A glycine in the middle of a helix left a small hollow on the surface of the target, a deaminase from Bacteroidaceae. Because glycine has no side chain, a binder can lie unusually close to the helix at such a spot. The binder here was a nanobody of 117 residues, numbered sequentially rather than by an antibody scheme. Every structure described, and every gain, loss or tie, was a computational estimate rather than a measurement.

Target sequence: MARVQVFAVLSLDGCLSEKKGDACWALRPESYDIGKLFDVADYELTPVYPTSRLAENKSESLFLIEATHDTTDYINGLMRLQLIDEIILYTVPFIAGTGCHLFKANLPTSNWNLVEKKEYNGGILRTIYRKKNIQE

Starting nanobody: QVQLQESGGGLVQAGGSLRLSCKASGISFSEFMLTWYRQAPGKERELVALIFSNGSAATVDSVKGRFTISRDNVQNTVYLEMNNLKPEDTAVYYCNAINDSYNLDYWGQGTQVTVSS

Predicted structure:
Amino acid sequence: MARVQVFAVLSLDGCLSEKKGDACWALRPESYDIGKLFDVADYELTPVYPTSRLAENKSESLFLIEATHDTTDYINGLMRLQLIDEIILYTVPFIAGTGCHLFKANLPTSNWNLVEKKEYNGGILRTIYRKKNIQE
Amino acid sequence: QVQLQESGGGLVQAGGSLRLSCKASGISFSEFMLTWYRQAPGKERELVALIFSNGSAATVDSVKGRFTISRDNVQNTVYLEMNNLKPEDTAVYYCNAINDSYNLDYWGQGTQVTVSS
Repeated sequence: MARVQVFAVLSLDGCLSEKKGDACWALRPESYDIGKLFDVADYELTPVYPTSRLAENKSESLFLIEATHDTTDYINGLMRLQLIDEIILYTVPFIAGTGCHLFKANLPTSNWNLVEKKEYNGGILRTIYRKKNIQE
Repeated sequence: QVQLQESGGGLVQAGGSLRLSCKASGISFSEFMLTWYRQAPGKERELVALIFSNGSAATVDSVKGRFTISRDNVQNTVYLEMNNLKPEDTAVYYCNAINDSYNLDYWGQGTQVTVSS
């Protein structure tokens, strides 16, 4: 089955970087191993990719999507459909106070395993969570 | 004032078909993700189908191949076409319009679908 990864750069209070005035916690793609995420992925997933095709994909392909203001509705829809397999969070040491949150209201409850963590200079933490399989 | 109004429910024999509609007033569906949920007596409300603003859609496995969600932004309406209905599909069906970016979440009142064996 195809695997879907979401990666996000979040403030301590869970906000995505704003388009305007967003420089203080935006991470360069060349740093923090972000380029490796794209190198390992087989495809970059965008909201124009047909959702039924993603749900029926039986390949071993790895799809990667970045959480942004423009993709958050799509990502939350995929979470409601239980189509996200891994979440990669870059937590920056900043409280935004207000902003666009990645995880929206009314998402179904789900359990995740921490599978990797890595610290970077400047107080930046990367965590990787994998969705728990439902046991029969 | 925002209102979502479902229609098209009713009593049908197993193997039959129904088409649910949900029409909005007070908002335009064009920027919304649209969903159908259902709730059977004594059970929790469950997702049935979802369609994004760009028209991309999916259904849950239990209704895959039998139900189809579609939208008509000109008519401000979302549809659920239900084929090969089974008694376990009996529930109140709700439409739901979500725009997560603006924290908007609207629900209809529901329409009863009853499938007799």

The glycine was the target's G77, covered at the start by the binder's M33, L50 and F52. Nearby, CDR2 reached the target's P47 and T51, while CDR3 met its D73, R80, K104 and N106. Each round altered the best design so far, called the parent sequence.

In round 1, F52M was predicted to loosen binding greatly. The CDR2 phenylalanine had rested against the target's T51, Y74 and G77, and with methionine no reliable complex emerged. A flexible chain was probably a poor substitute for a flat ring over the glycine.

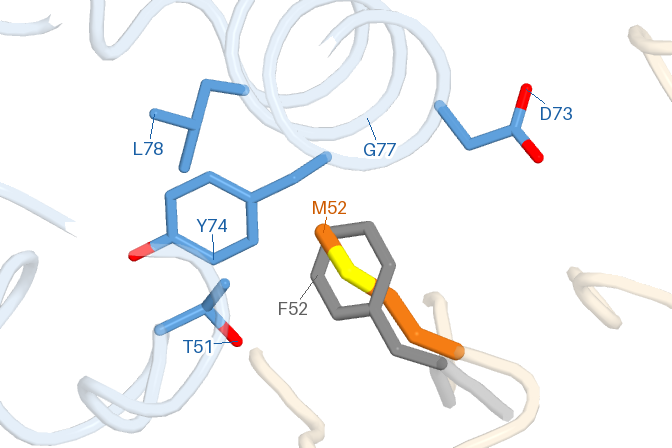
F52M beside target T51, Y74 and G77, with the old side chain gray, the new one orange and target residues blue. Each close-up shows one of several predicted models, with close polar atoms joined by dashes; the text follows the consensus of the predictions, so the two can differ.

In round 2, with N54E, modelled recognition of the target was far poorer. The CDR2 asparagine had hydrogen-bonded to the backbone of target P47, and the variant had no dependable placement. A proline backbone offers only an acceptor, its carbonyl, so the likely problem was that glutamate's side chain had no hydrogen to donate.

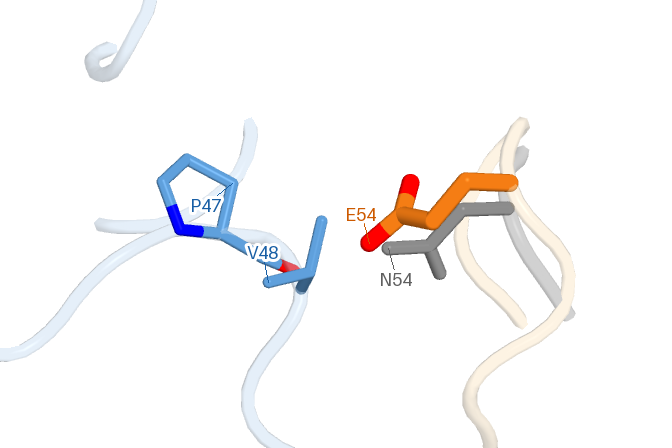
N54E beside target P47 and V48.

The round 3 variant, A57P/S101R, was expected to bind on par with the parent sequence. In CDR2, proline exchanged alanine's backbone hydrogen bond with target S52 for one with T51, while the binder's S56 lost its bonds to T51. In CDR3, arginine gave up serine's side-chain bond to target D73, kept the backbone bond and formed a salt bridge with D70. Gains and losses may have cancelled, and neither change was kept.

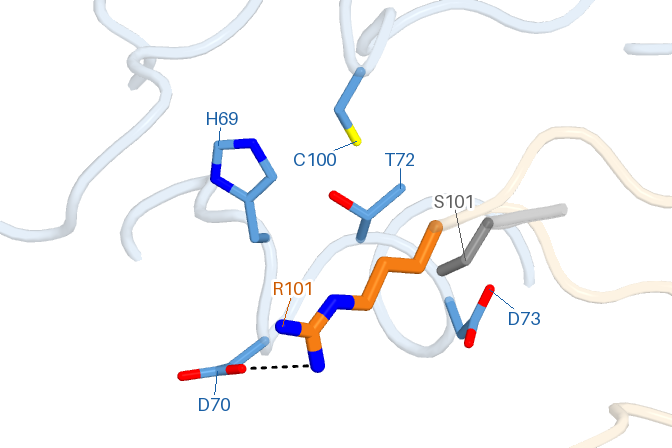
S101R beside target H69, D70 and D73.

Round 4, S101R alone, brought no predicted gain or loss. This time arginine only grazed target D73 and made no bridge to D70. Serine's hydrogen bonds therefore seemed dispensable, although the parent sequence retained it.

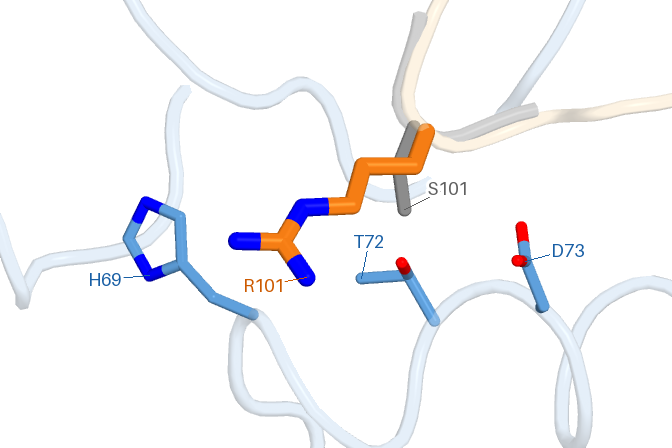
S101R beside target H69, T72 and D73.

For A58M, in round 5, the predicted outcome was a loss of affinity. The CDR2 alanine had touched target T51 and L81. Methionine also reached A55, but the backbone bond between binder A57 and target S52 disappeared. The extra contact apparently did not pay for accommodating a long, flexible chain.

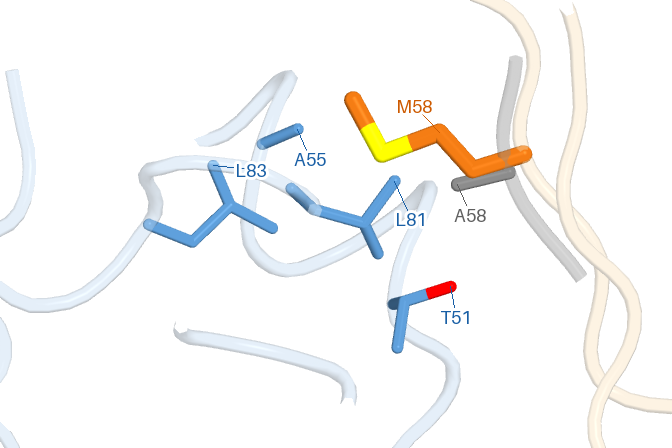
A58M beside target T51, A55 and L81.

Introduced in round 6, M33V/A58L tightened modelled binding and gave a new parent sequence. In CDR1, valine gave up methionine's contacts with target G77 and R80 and only brushed D73. Leucine extended alanine's contacts with T51 and L81 to S52 and A55. In CDR3, D100 settled against target D73 and N76, and N103 gained a hydrogen bond to K104.

The bond from binder A57 to target S52 vanished here too, so its loss alone could hardly explain round 5. Branched leucine may have fitted better than methionine, or valine may have given CDR3 room; neither change was tested alone.

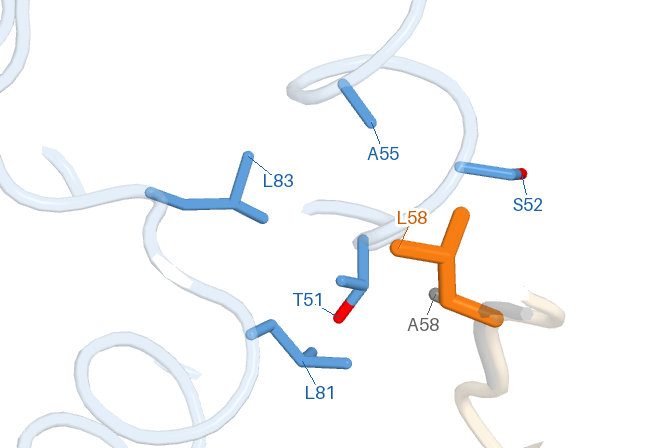
A58L beside target T51, S52, A55 and L81.

In the F52L variant of round 7, predicted recognition was much poorer. The ring's contacts with target T51, Y74 and G77 gave way to no credible binding arrangement. Together with round 1, this suggested that the hollow needed an aromatic shape as well as hydrophobicity.

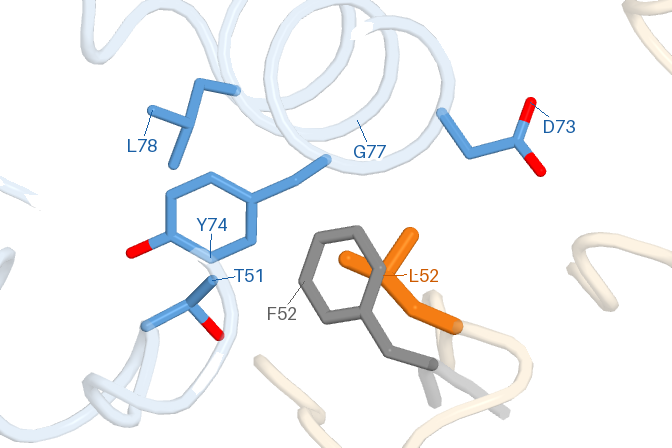
F52L beside target T51, Y74 and G77.

The round 8 variant, S56N, was expected to bind more strongly and became the parent sequence. The CDR2 serine had hydrogen-bonded to the side chain and backbone of target T51. Asparagine bonded instead to the backbone of P47 and Y49. Its longer amide presumably reached this loop better, reinforcing the hold of binder N54.

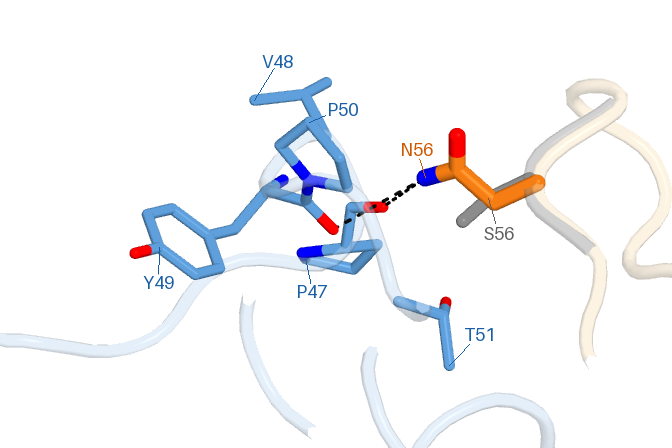
S56N beside target P47, Y49 and T51.

Round 9, L50G/N54K, brought a steep drop in predicted affinity, with no trustworthy complex. Glycine removed the CDR2 leucine that had covered target G77 and L81, and lysine replaced the short amide bonded to P47. Either a cavity or an overlong, charged donor could have been responsible.

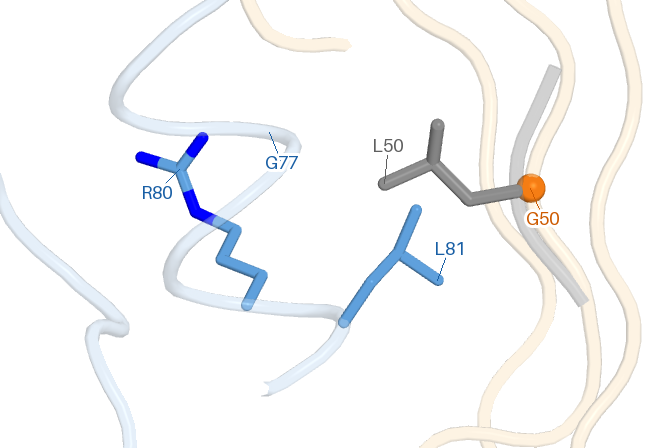
L50G, overlaid on the earlier design's pose, beside target G77, R80 and L81.

For L50Y/D100Q, in round 10, the computed outcome was a large loss of affinity, again without a reliable placement. Tyrosine may have been too bulky for leucine's place against target G77 and L81. In CDR3, glutamine removed a negative charge close to target D73, but also the charge behind the salt bridge with R80. The two effects could not be separated.

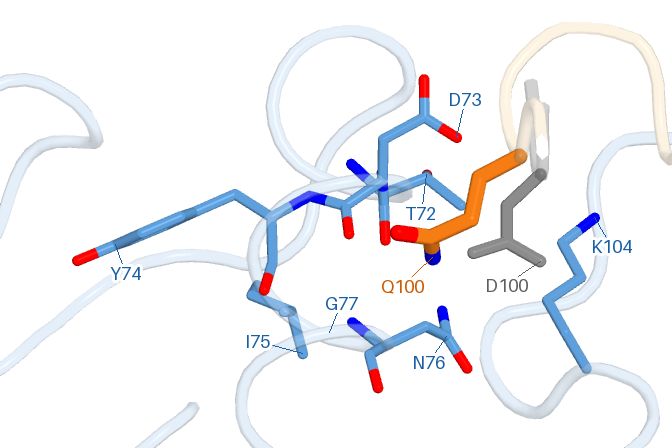
D100Q, overlaid on the earlier design's pose, beside target D73, N76 and K104.

In round 11, I98R was predicted to loosen binding sharply. The CDR3 isoleucine had leaned on target R80, and the variant found no convincing fit. Placing a positive charge beside R80, with K104 nearby, probably turned useful packing into repulsion.

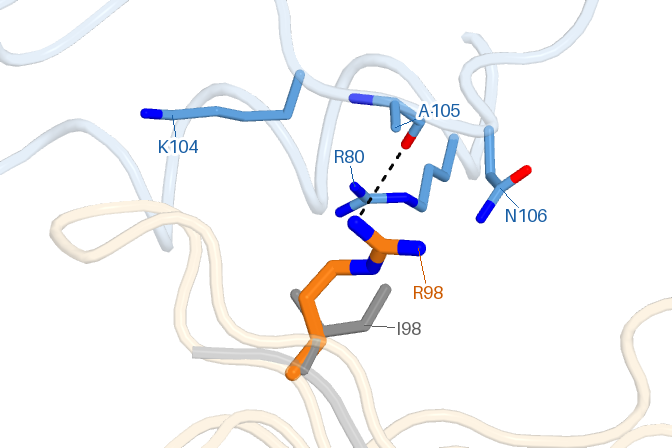
I98R beside target R80, K104 and N106.

With N99R, in round 12, modelled recognition was better, and the change entered the parent sequence. Both asparagine and arginine at this CDR3 position made only glancing contact with target D73, so the contacts did not explain the gain. Longer-range attraction to that aspartate was one possibility.

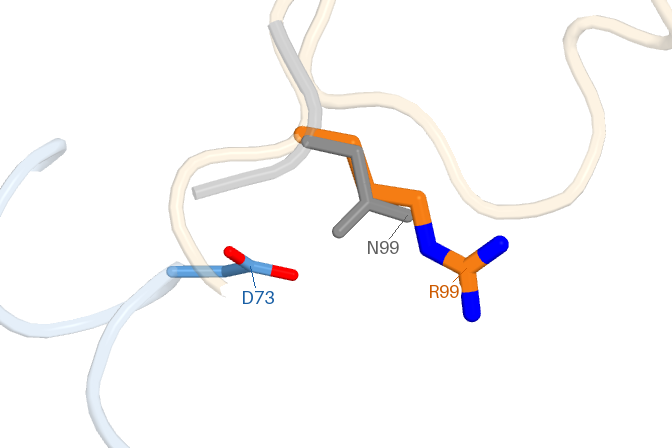
N99R beside target D73.

The round 13 variant, N56L, was expected to bind far more weakly, and no dependable complex was found. Leucine is close to asparagine in size, but its side chain cannot hydrogen-bond to the backbone of target P47 and Y49. Polarity thus seemed to matter here.

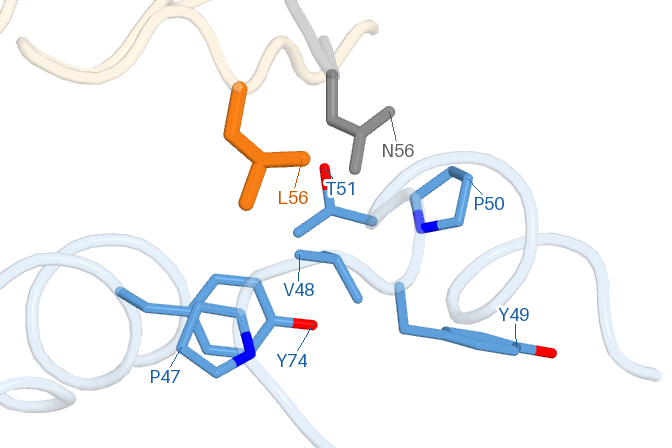
N56L beside target P47, Y49 and P50.

Round 14, N56F, meant a heavy loss in predicted binding and left the placement uncertain. The ring likewise removed the amide that had bonded to target P47 and Y49, and a larger nonpolar surface apparently offered no compensation.

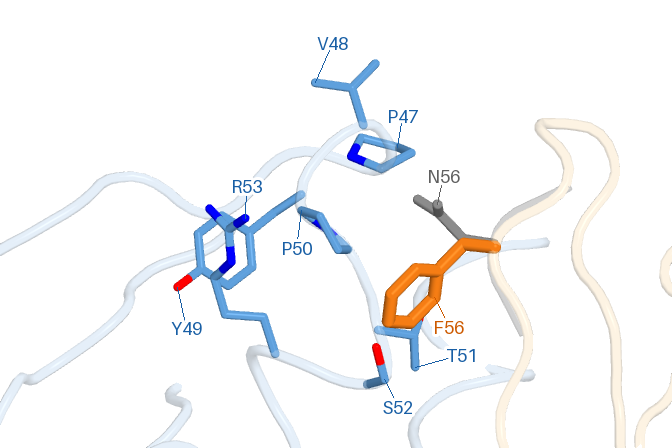
N56F, overlaid on the earlier design's pose, beside target P47, Y49 and P50.

For N56E/L58E, in round 15, the predicted outcome was a large fall in affinity. The binder's E56 merely rested on target P50, without the bonds to P47 and Y49. Its E58 kept contact with L81 but lost T51, S52 and A55. The salt bridge that framework K64 had by then formed with the target's own E56 also disappeared. Carboxylates probably suited neither the backbone carbonyls nor the largely nonpolar patch, though the two changes were not tested separately.

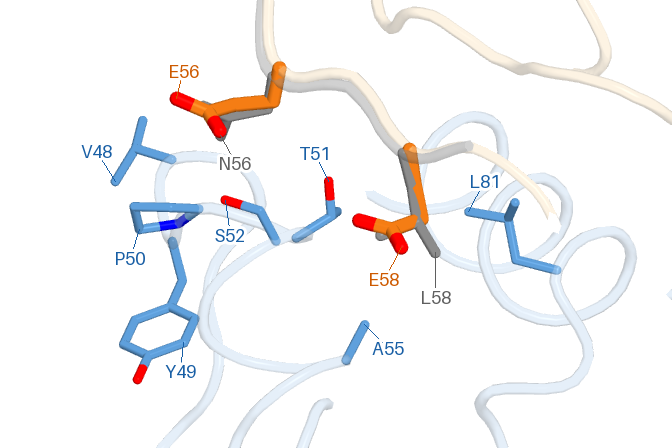
N56E/L58E beside target Y49, P50, T51, A55 and L81.

The best design overall was the round 12 sequence, carrying M33V/S56N/A58L/N99R. It was predicted to bind far better than the starting nanobody, with a confidently modelled interface.

Final nanobody: QVQLQESGGGLVQAGGSLRLSCKASGISFSEFVLTWYRQAPGKERELVALIFSNGNALTVDSVKGRFTISRDNVQNTVYLEMNNLKPEDTAVYYCNAIRDSYNLDYWGQGTQVTVSS

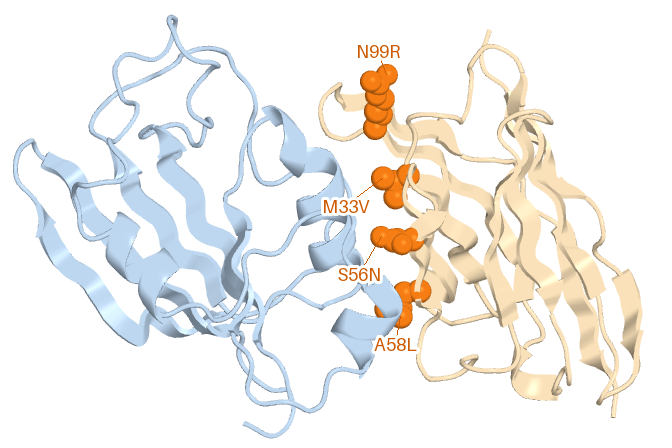
The final complex, with the target pale blue, the binder pale orange and side chains that differ from the start as orange spheres.

The predictions favored a binder with an aromatic ring at position 52, over target T51, Y74 and G77, and short amide donors at 54 and 56, facing the backbone of P47 and Y49. They favored nonpolar packing from I98 against target R80, and arginine at 99 for reasons that remained unclear. Leucines at 50 and 58, valine at 33 and the D100 salt bridge with R80 also belonged to the best design, though the evidence for them came mainly from paired changes. Position 101 tolerated either serine or arginine. The choices to avoid, by these predictions, were methionine or leucine at 52, glutamate or hydrophobic side chains facing the P47 loop, methionine at 58, and a positive charge at 98.